User: The target is a Pseudomonas peptidase, possibly a single domain of it: MALNKPNQELRRDLIAAAFDLEEAALEMFRVAKQRGDTELLEAMRTIEKLHEQADRLTAYADEVKAARITRAKAE

The starting antibody Fv is: VH: QVQLVQSGAEVKKPGASVKVSCKASGYLPDRTFINWMRQAPGQGLEWMGWILLVSGITKYADKFQGRVTFTLDTSISTAYMELSRLRSDDTAVYYCARLDYFIGFLDYWGQGTLVTVSS VL: DVVMTQSPLSLPVTLGQPASISCRSSQSSVNKGLMARVHWYLQKPGQSPQLLIYKLSKRASGVPDRFSGSGSGTDFTLKISRVEAEDVGVYYCMQNSLEQITFGQGTKLEIK

Here is the predicted structure of the unmutated complex.
Amino acid sequence: MALNKPNQELRRDLIAAAFDLEEAALEMFRVAKQRGDTELLEAMRTIEKLHEQADRLTAYADEVKAARITRAKAE
Amino acid sequence: QVQLVQSGAEVKKPGASVKVSCKASGYLPDRTFINWMRQAPGQGLEWMGWILLVSGITKYADKFQGRVTFTLDTSISTAYMELSRLRSDDTAVYYCARLDYFIGFLDYWGQGTLVTVSS
Amino acid sequence: DVVMTQSPLSLPVTLGQPASISCRSSQSSVNKGLMARVHWYLQKPGQSPQLLIYKLSKRASGVPDRFSGSGSGTDFTLKISRVEAEDVGVYYCMQNSLEQITFGQGTKLEIK
């Protein structure tokens, strides 16, 4: 992996954001499960959107690694 | 590691019902969906719906709404699919498969259960 | 409802040659960014389907690197760089959401 520093940081930031979304989704599931079926089903729709964004961010991180997305060096 | 083992083949007459079991071995997180699919002879895979292990909430594909029921017996780690008012075009292999909600794909499949509906 | 449309539906291939299978989604929900929710399954003769590629391009455990997946927008592709006899079977693309799971029609790969 021979990314320059701005792109190493970009990739890391995208992966970290995806991880944070997945952790938030797990906590939402845990809390909603305790509240009952209606609340669980409603939370699951929101969690699905969090999964979509986490997957999207992970895919962007892969594109940074492949140099299909690049961040220019700061001026 | 998870295994899903389904009940044996069934022969039914039109108008009857069939109940297929899907027994899990190994740990299934409570965020697991058990999905049911079927495959008519020479045809593709058709999704029938899911049941969520933690709560028993179900979702049925529109085509099967009103004819299919999913249930759970958590004491023996078994999910069931019951299809009623059978027709000859319900002849198919029926599959259960696991979806972990946080992984998002069907990773472990049962071996399939052939249901033949003939007069 | 999301519809996944595969082409070709029948794919005779000479051993050792490449193969390519296309899958197109009918809706923009699969088209959000890279649409990482597309998966590919192989059903070998007489067997249950098995996961081949998940989240667009990631190979399942034990899947050889001659299999690759890609795609963008509504268009997704599975490629086999060199077809082997063990690759015979029906390939399905699949999209998952809370509302439904949708499979493509299947592509039957056969050796000429």

Reply: All structures and outcomes here are predicted rather than measured, so real binding may differ.

User: With each chain numbered sequentially, H: and L: marking the antibody's heavy and light chains, and target residues unprefixed, what does H:Asp30 to Asn do?

Reply: Predicted affinity is lower. The aspartate forms a salt bridge with Lys33, which asparagine only grazes. The side chains are similar in size, so the charge probably matters.

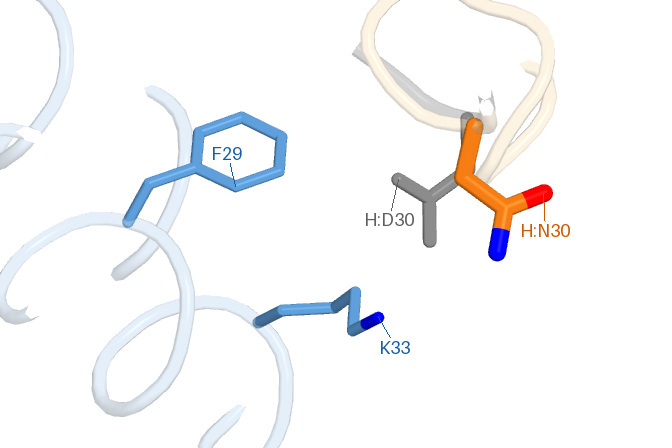
H:Asp30 to Asn near Phe29 and Lys33, with the old side chain gray, the new one orange and target residues blue. Throughout, dashed lines are the polar contacts of just the one model drawn; the text follows the consensus of the predictions, so the two can differ.

User: And H:Arg31 to Leu?

Reply: This variant is predicted to bind far worse. Arginine lies against Phe29 in the parent sequence. Leucine might seem a suitable partner for that ring, but the complex cannot be modelled reliably, leaving the cause unclear.

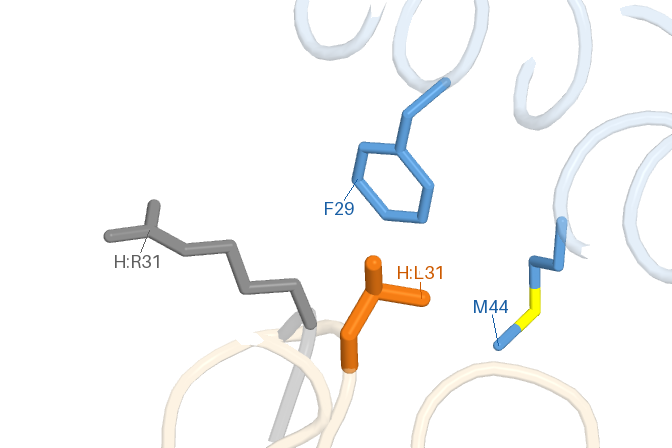
H:Arg31 to Leu near Phe29 and Met44.

User: What about H:Asp30 to Pro, H:Phe102 to Asn and L:Ser97 to Met together?

Reply: They rank far worse, with no dependable structure. The replacements remove the charge facing Lys33 and the ring nestled against Ala25, Leu26, Phe29 and His51, while the original L:Ser97 only brushes Glu48. Their effects cannot be separated.

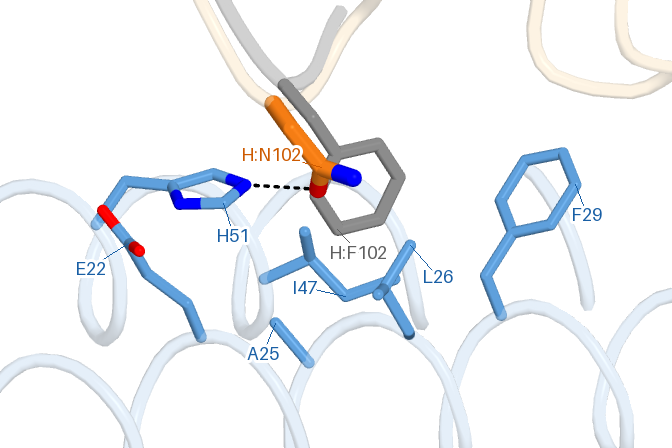
H:Phe102 to Asn near Ala25, Leu26, Phe29 and His51.

User: How does L:Lys55 to Tyr fare?

Reply: Predicted affinity is much lower. Lysine pairs with the target's Asp55, and neutral tyrosine cannot keep that salt bridge. This is a plausible cause, though the variant's placement is uncertain.

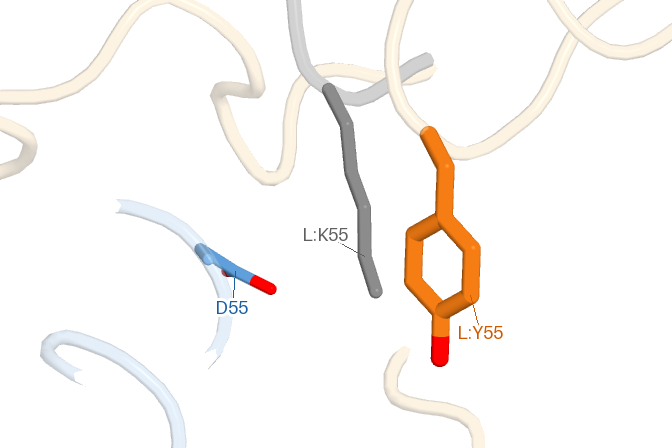
L:Lys55 to Tyr near the target's Asp55.

User: What if H:Tyr101 to Gln comes with L:Ala36 to Tyr and L:Leu98 to Glu?

Reply: The variant ranks far worse, and its contacts are unresolved. In the parent sequence, H:Tyr101 rests on Phe29, Met44 and Ile47, L:Leu98 rests on Met44 and Arg45, and L:Ala36 has no consistent partner. Polar replacements probably suit that largely hydrophobic surface poorly, but none can be blamed alone.

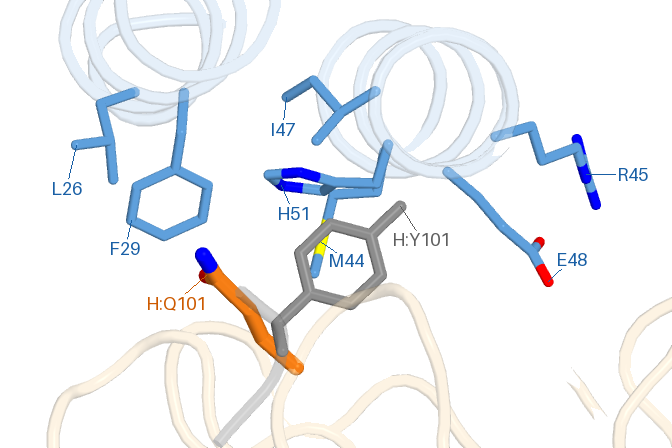
H:Tyr101 to Gln near Phe29, Met44, Ile47 and Glu48.

User: And L:Leu98 to His alone?

Reply: It is predicted to bind worse. Leucine covers Met44 and Arg45, and its backbone hydrogen-bonds to Glu48. Histidine merely leans on Glu48, suggesting that an aliphatic side chain fits better here.

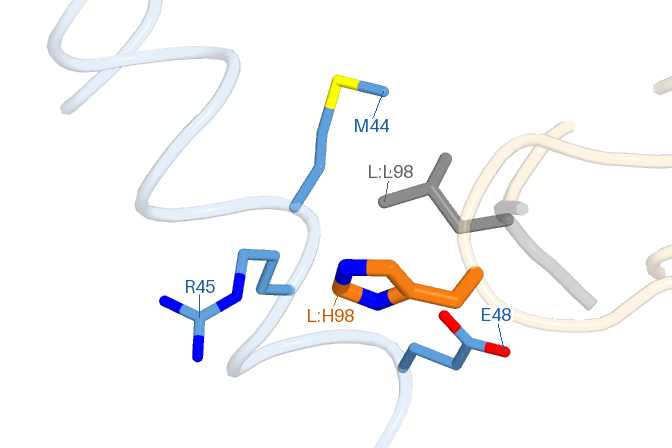
L:Leu98 to His near Met44, Arg45 and Glu48.

User: What comes of H:Ile57 to Tyr, H:Phe102 to Asp and L:Gly33 to Lys?

Reply: Predicted affinity is far lower, and no trustworthy arrangement emerges. Originally, H:Ile57 touches Asp37 and Leu41, while L:Gly33 makes no lasting contact. Putting a charge into the hydrophobic site of H:Phe102 is probably costly, although the other replacements may contribute.

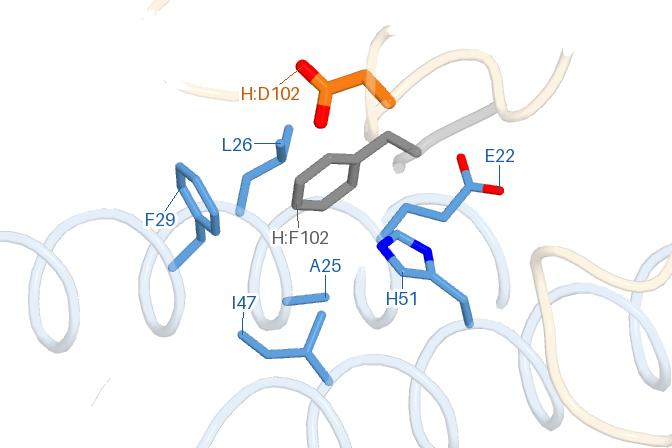
H:Phe102 to Asp near Ala25, Leu26, Phe29 and His51.

User: How about H:Val54 to Trp, H:Ser55 to Lys and L:Ala36 to Lys?

Reply: The combination ranks worse. All three positions go from little contact to more: tryptophan meets Lys33, H:Lys55 reaches Asp37, Leu40 and the Arg35 backbone, and L:Lys36 touches Asp55. L:Lys32 also pairs with Glu63. However, H:Leu52 leaves Met44, H:Tyr101 loses its hydrogen bond to the Glu48 backbone, and the salt bridge from L:Lys55 to Asp55 breaks. Those losses may outweigh the gains.

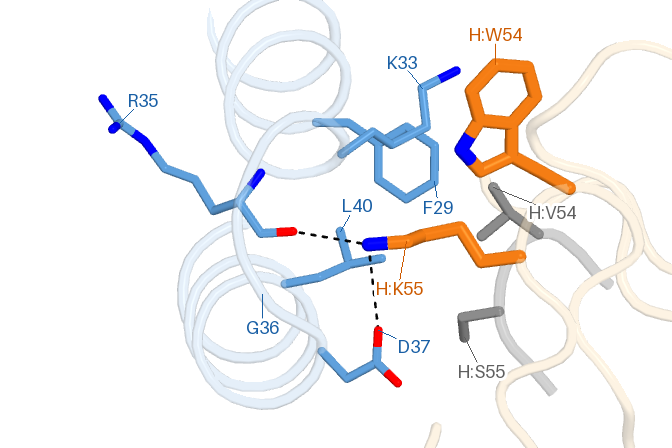
H:Val54 to Trp and H:Ser55 to Lys near Lys33, Arg35, Asp37 and Leu40.

User: What does L:Ala36 to Ile do?

Reply: Predicted affinity is higher, and this variant becomes the parent sequence. Isoleucine settles against Asp55, where alanine has no steady contact, so its extra bulk may fill a gap.

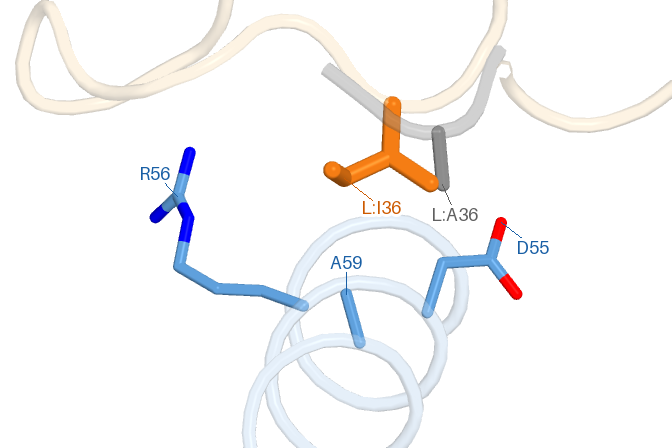
L:Ala36 to Ile near Asp55, Arg56 and Ala59.

User: And H:Gly104 to Arg on that background?

Reply: It ranks worse. Unlike glycine, arginine engages the target, touching His51 and forming salt bridges with Glu22 and Asp55. Yet L:Ile36 and L:Lys55 lose their packing against Asp55, and H:Tyr101 loses its bond to the Glu48 backbone. The long side chain may crowd its neighbours.

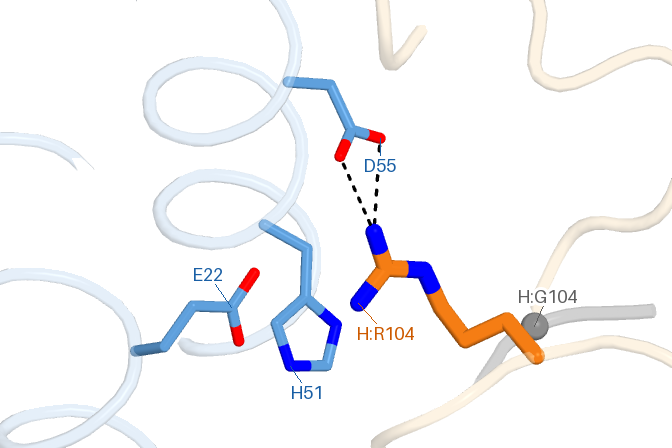
H:Gly104 to Arg near Glu22, His51 and Asp55.

User: What about L:Lys32 to Pro, L:Ile36 to Ala and L:Arg37 to Lys?

Reply: This variant is predicted to bind better and becomes the parent sequence. Proline lies against Arg56 and Tyr60, where lysine has no stable partner, and the restored alanine still touches Asp55. L:Lys37 trades arginine's salt bridge, by now with Asp55, for contact with Glu52, which L:Leu34 also meets. H:Tyr101 loses packing with Phe29, as does L:Leu98 with Glu48. The light-chain loop may fit better overall, but this comparison credits no single replacement.

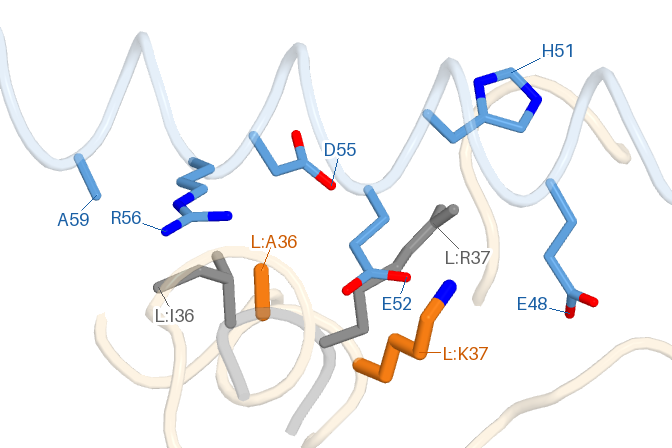
L:Arg37 to Lys and L:Ile36 to Ala near Glu52, Asp55 and Arg56.

User: What happens with just the reversal, L:Lys37 to Arg?

Reply: Predicted affinity is lower, so lysine stays. Arginine keeps the Glu52 contact and adds a salt bridge with Asp55, while H:Tyr101 regains Phe29. The contacts do not explain the preference for lysine.

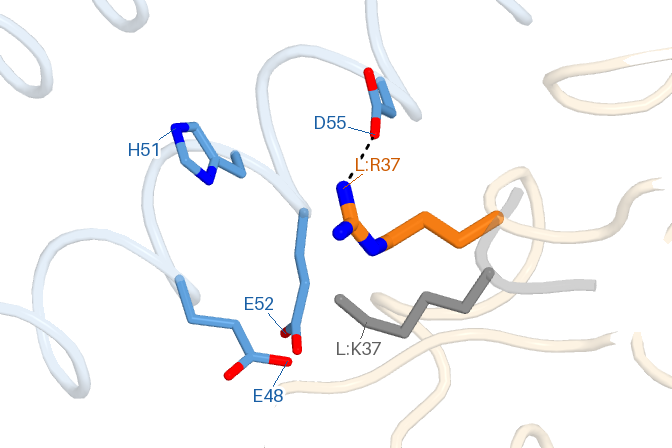
L:Lys37 to Arg near Glu52 and Asp55.

User: And H:Val54 to Ala?

Reply: The ranking is about the same, and the parent sequence keeps valine. Both residues touch Lys33, so valine's extra methyl groups seem to add little.

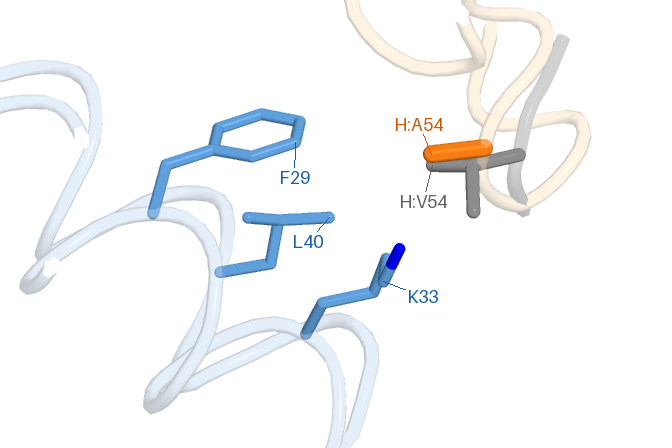
H:Val54 to Ala near Phe29, Lys33 and Leu40.

User: How does L:Ala36 to Lys fare by itself?

Reply: It is predicted to bind far worse. Lysine keeps alanine's contact with Asp55, reaches Ala59 and forms a salt bridge with Asp62. Meanwhile L:Lys58 loses its own bridge to Asp62, and L:Lys55 its packing against Asp55. The new lysine appears to compete with them.

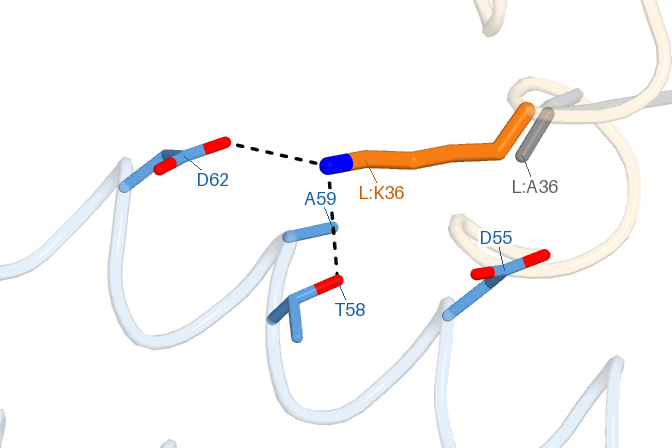
L:Ala36 to Lys near Asp55, Ala59 and Asp62.

User: What about H:Tyr101 to Phe?

Reply: Predicted affinity is higher, and the replacement is kept. Phenylalanine gives up tyrosine's hydrogen bonds to the Met44 and Glu48 backbone, stays against Met44, Ile47 and His51, and recovers Phe29. Burying the hydroxyl may cost more than its bonds repay.

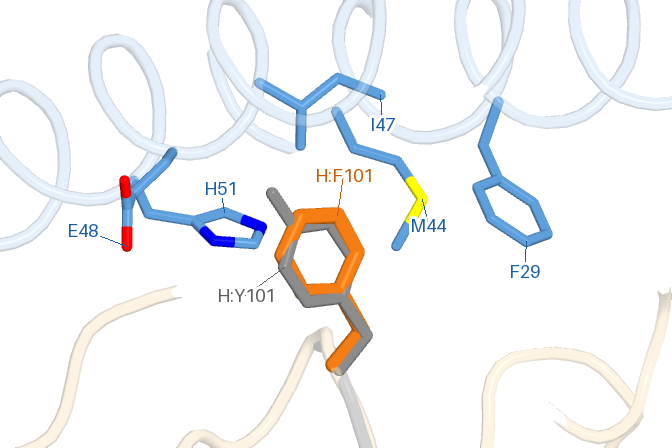
H:Tyr101 to Phe near Phe29, Met44, Ile47 and His51.

User: Which variant ranks best overall?

Reply: The one carrying H:Tyr101 to Phe, L:Lys32 to Pro and L:Arg37 to Lys ranks far better than the start, with a confidently predicted interface: VH: QVQLVQSGAEVKKPGASVKVSCKASGYLPDRTFINWMRQAPGQGLEWMGWILLVSGITKYADKFQGRVTFTLDTSISTAYMELSRLRSDDTAVYYCARLDFFIGFLDYWGQGTLVTVSS VL: DVVMTQSPLSLPVTLGQPASISCRSSQSSVNPGLMAKVHWYLQKPGQSPQLLIYKLSKRASGVPDRFSGSGSGTDFTLKISRVEAEDVGVYYCMQNSLEQITFGQGTKLEIK

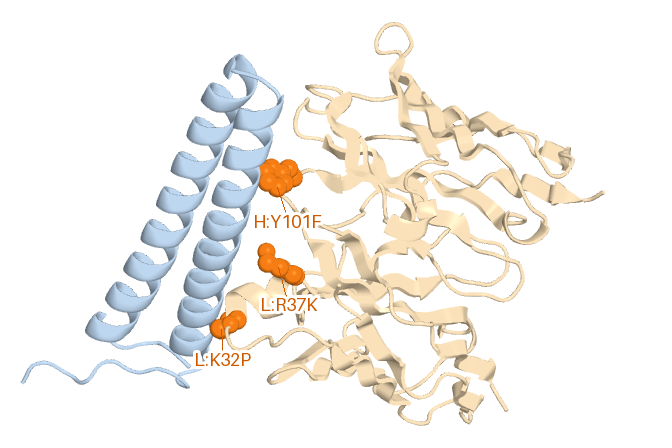
The whole final complex, with the target pale blue, the antibody pale orange and side chains that differ from the start as orange spheres.

User: What does this target want from a binder?

Reply: The predictions favor phenylalanines at H:101 and H:102 against the helical surface around Phe29, Ile47 and His51, with hydrophobic H:Phe33, H:Leu52 and L:Leu98 covering Met44. Complementary charges surround this core: H:Asp30 for Lys33, L:Glu99 for Arg45 and L:Lys55 for Asp55. Lysine is preferred to arginine at L:37 in the loop carrying L:Pro32, and L:36 suits nonpolar alanine or isoleucine.

They disfavor neutralizing H:Asp30 or L:Lys55, placing leucine at H:31 and, mostly on evidence from combined replacements, making the core polar. Long positive side chains at L:36 or H:104 also fare poorly, apparently because their new salt bridges come at the expense of existing contacts.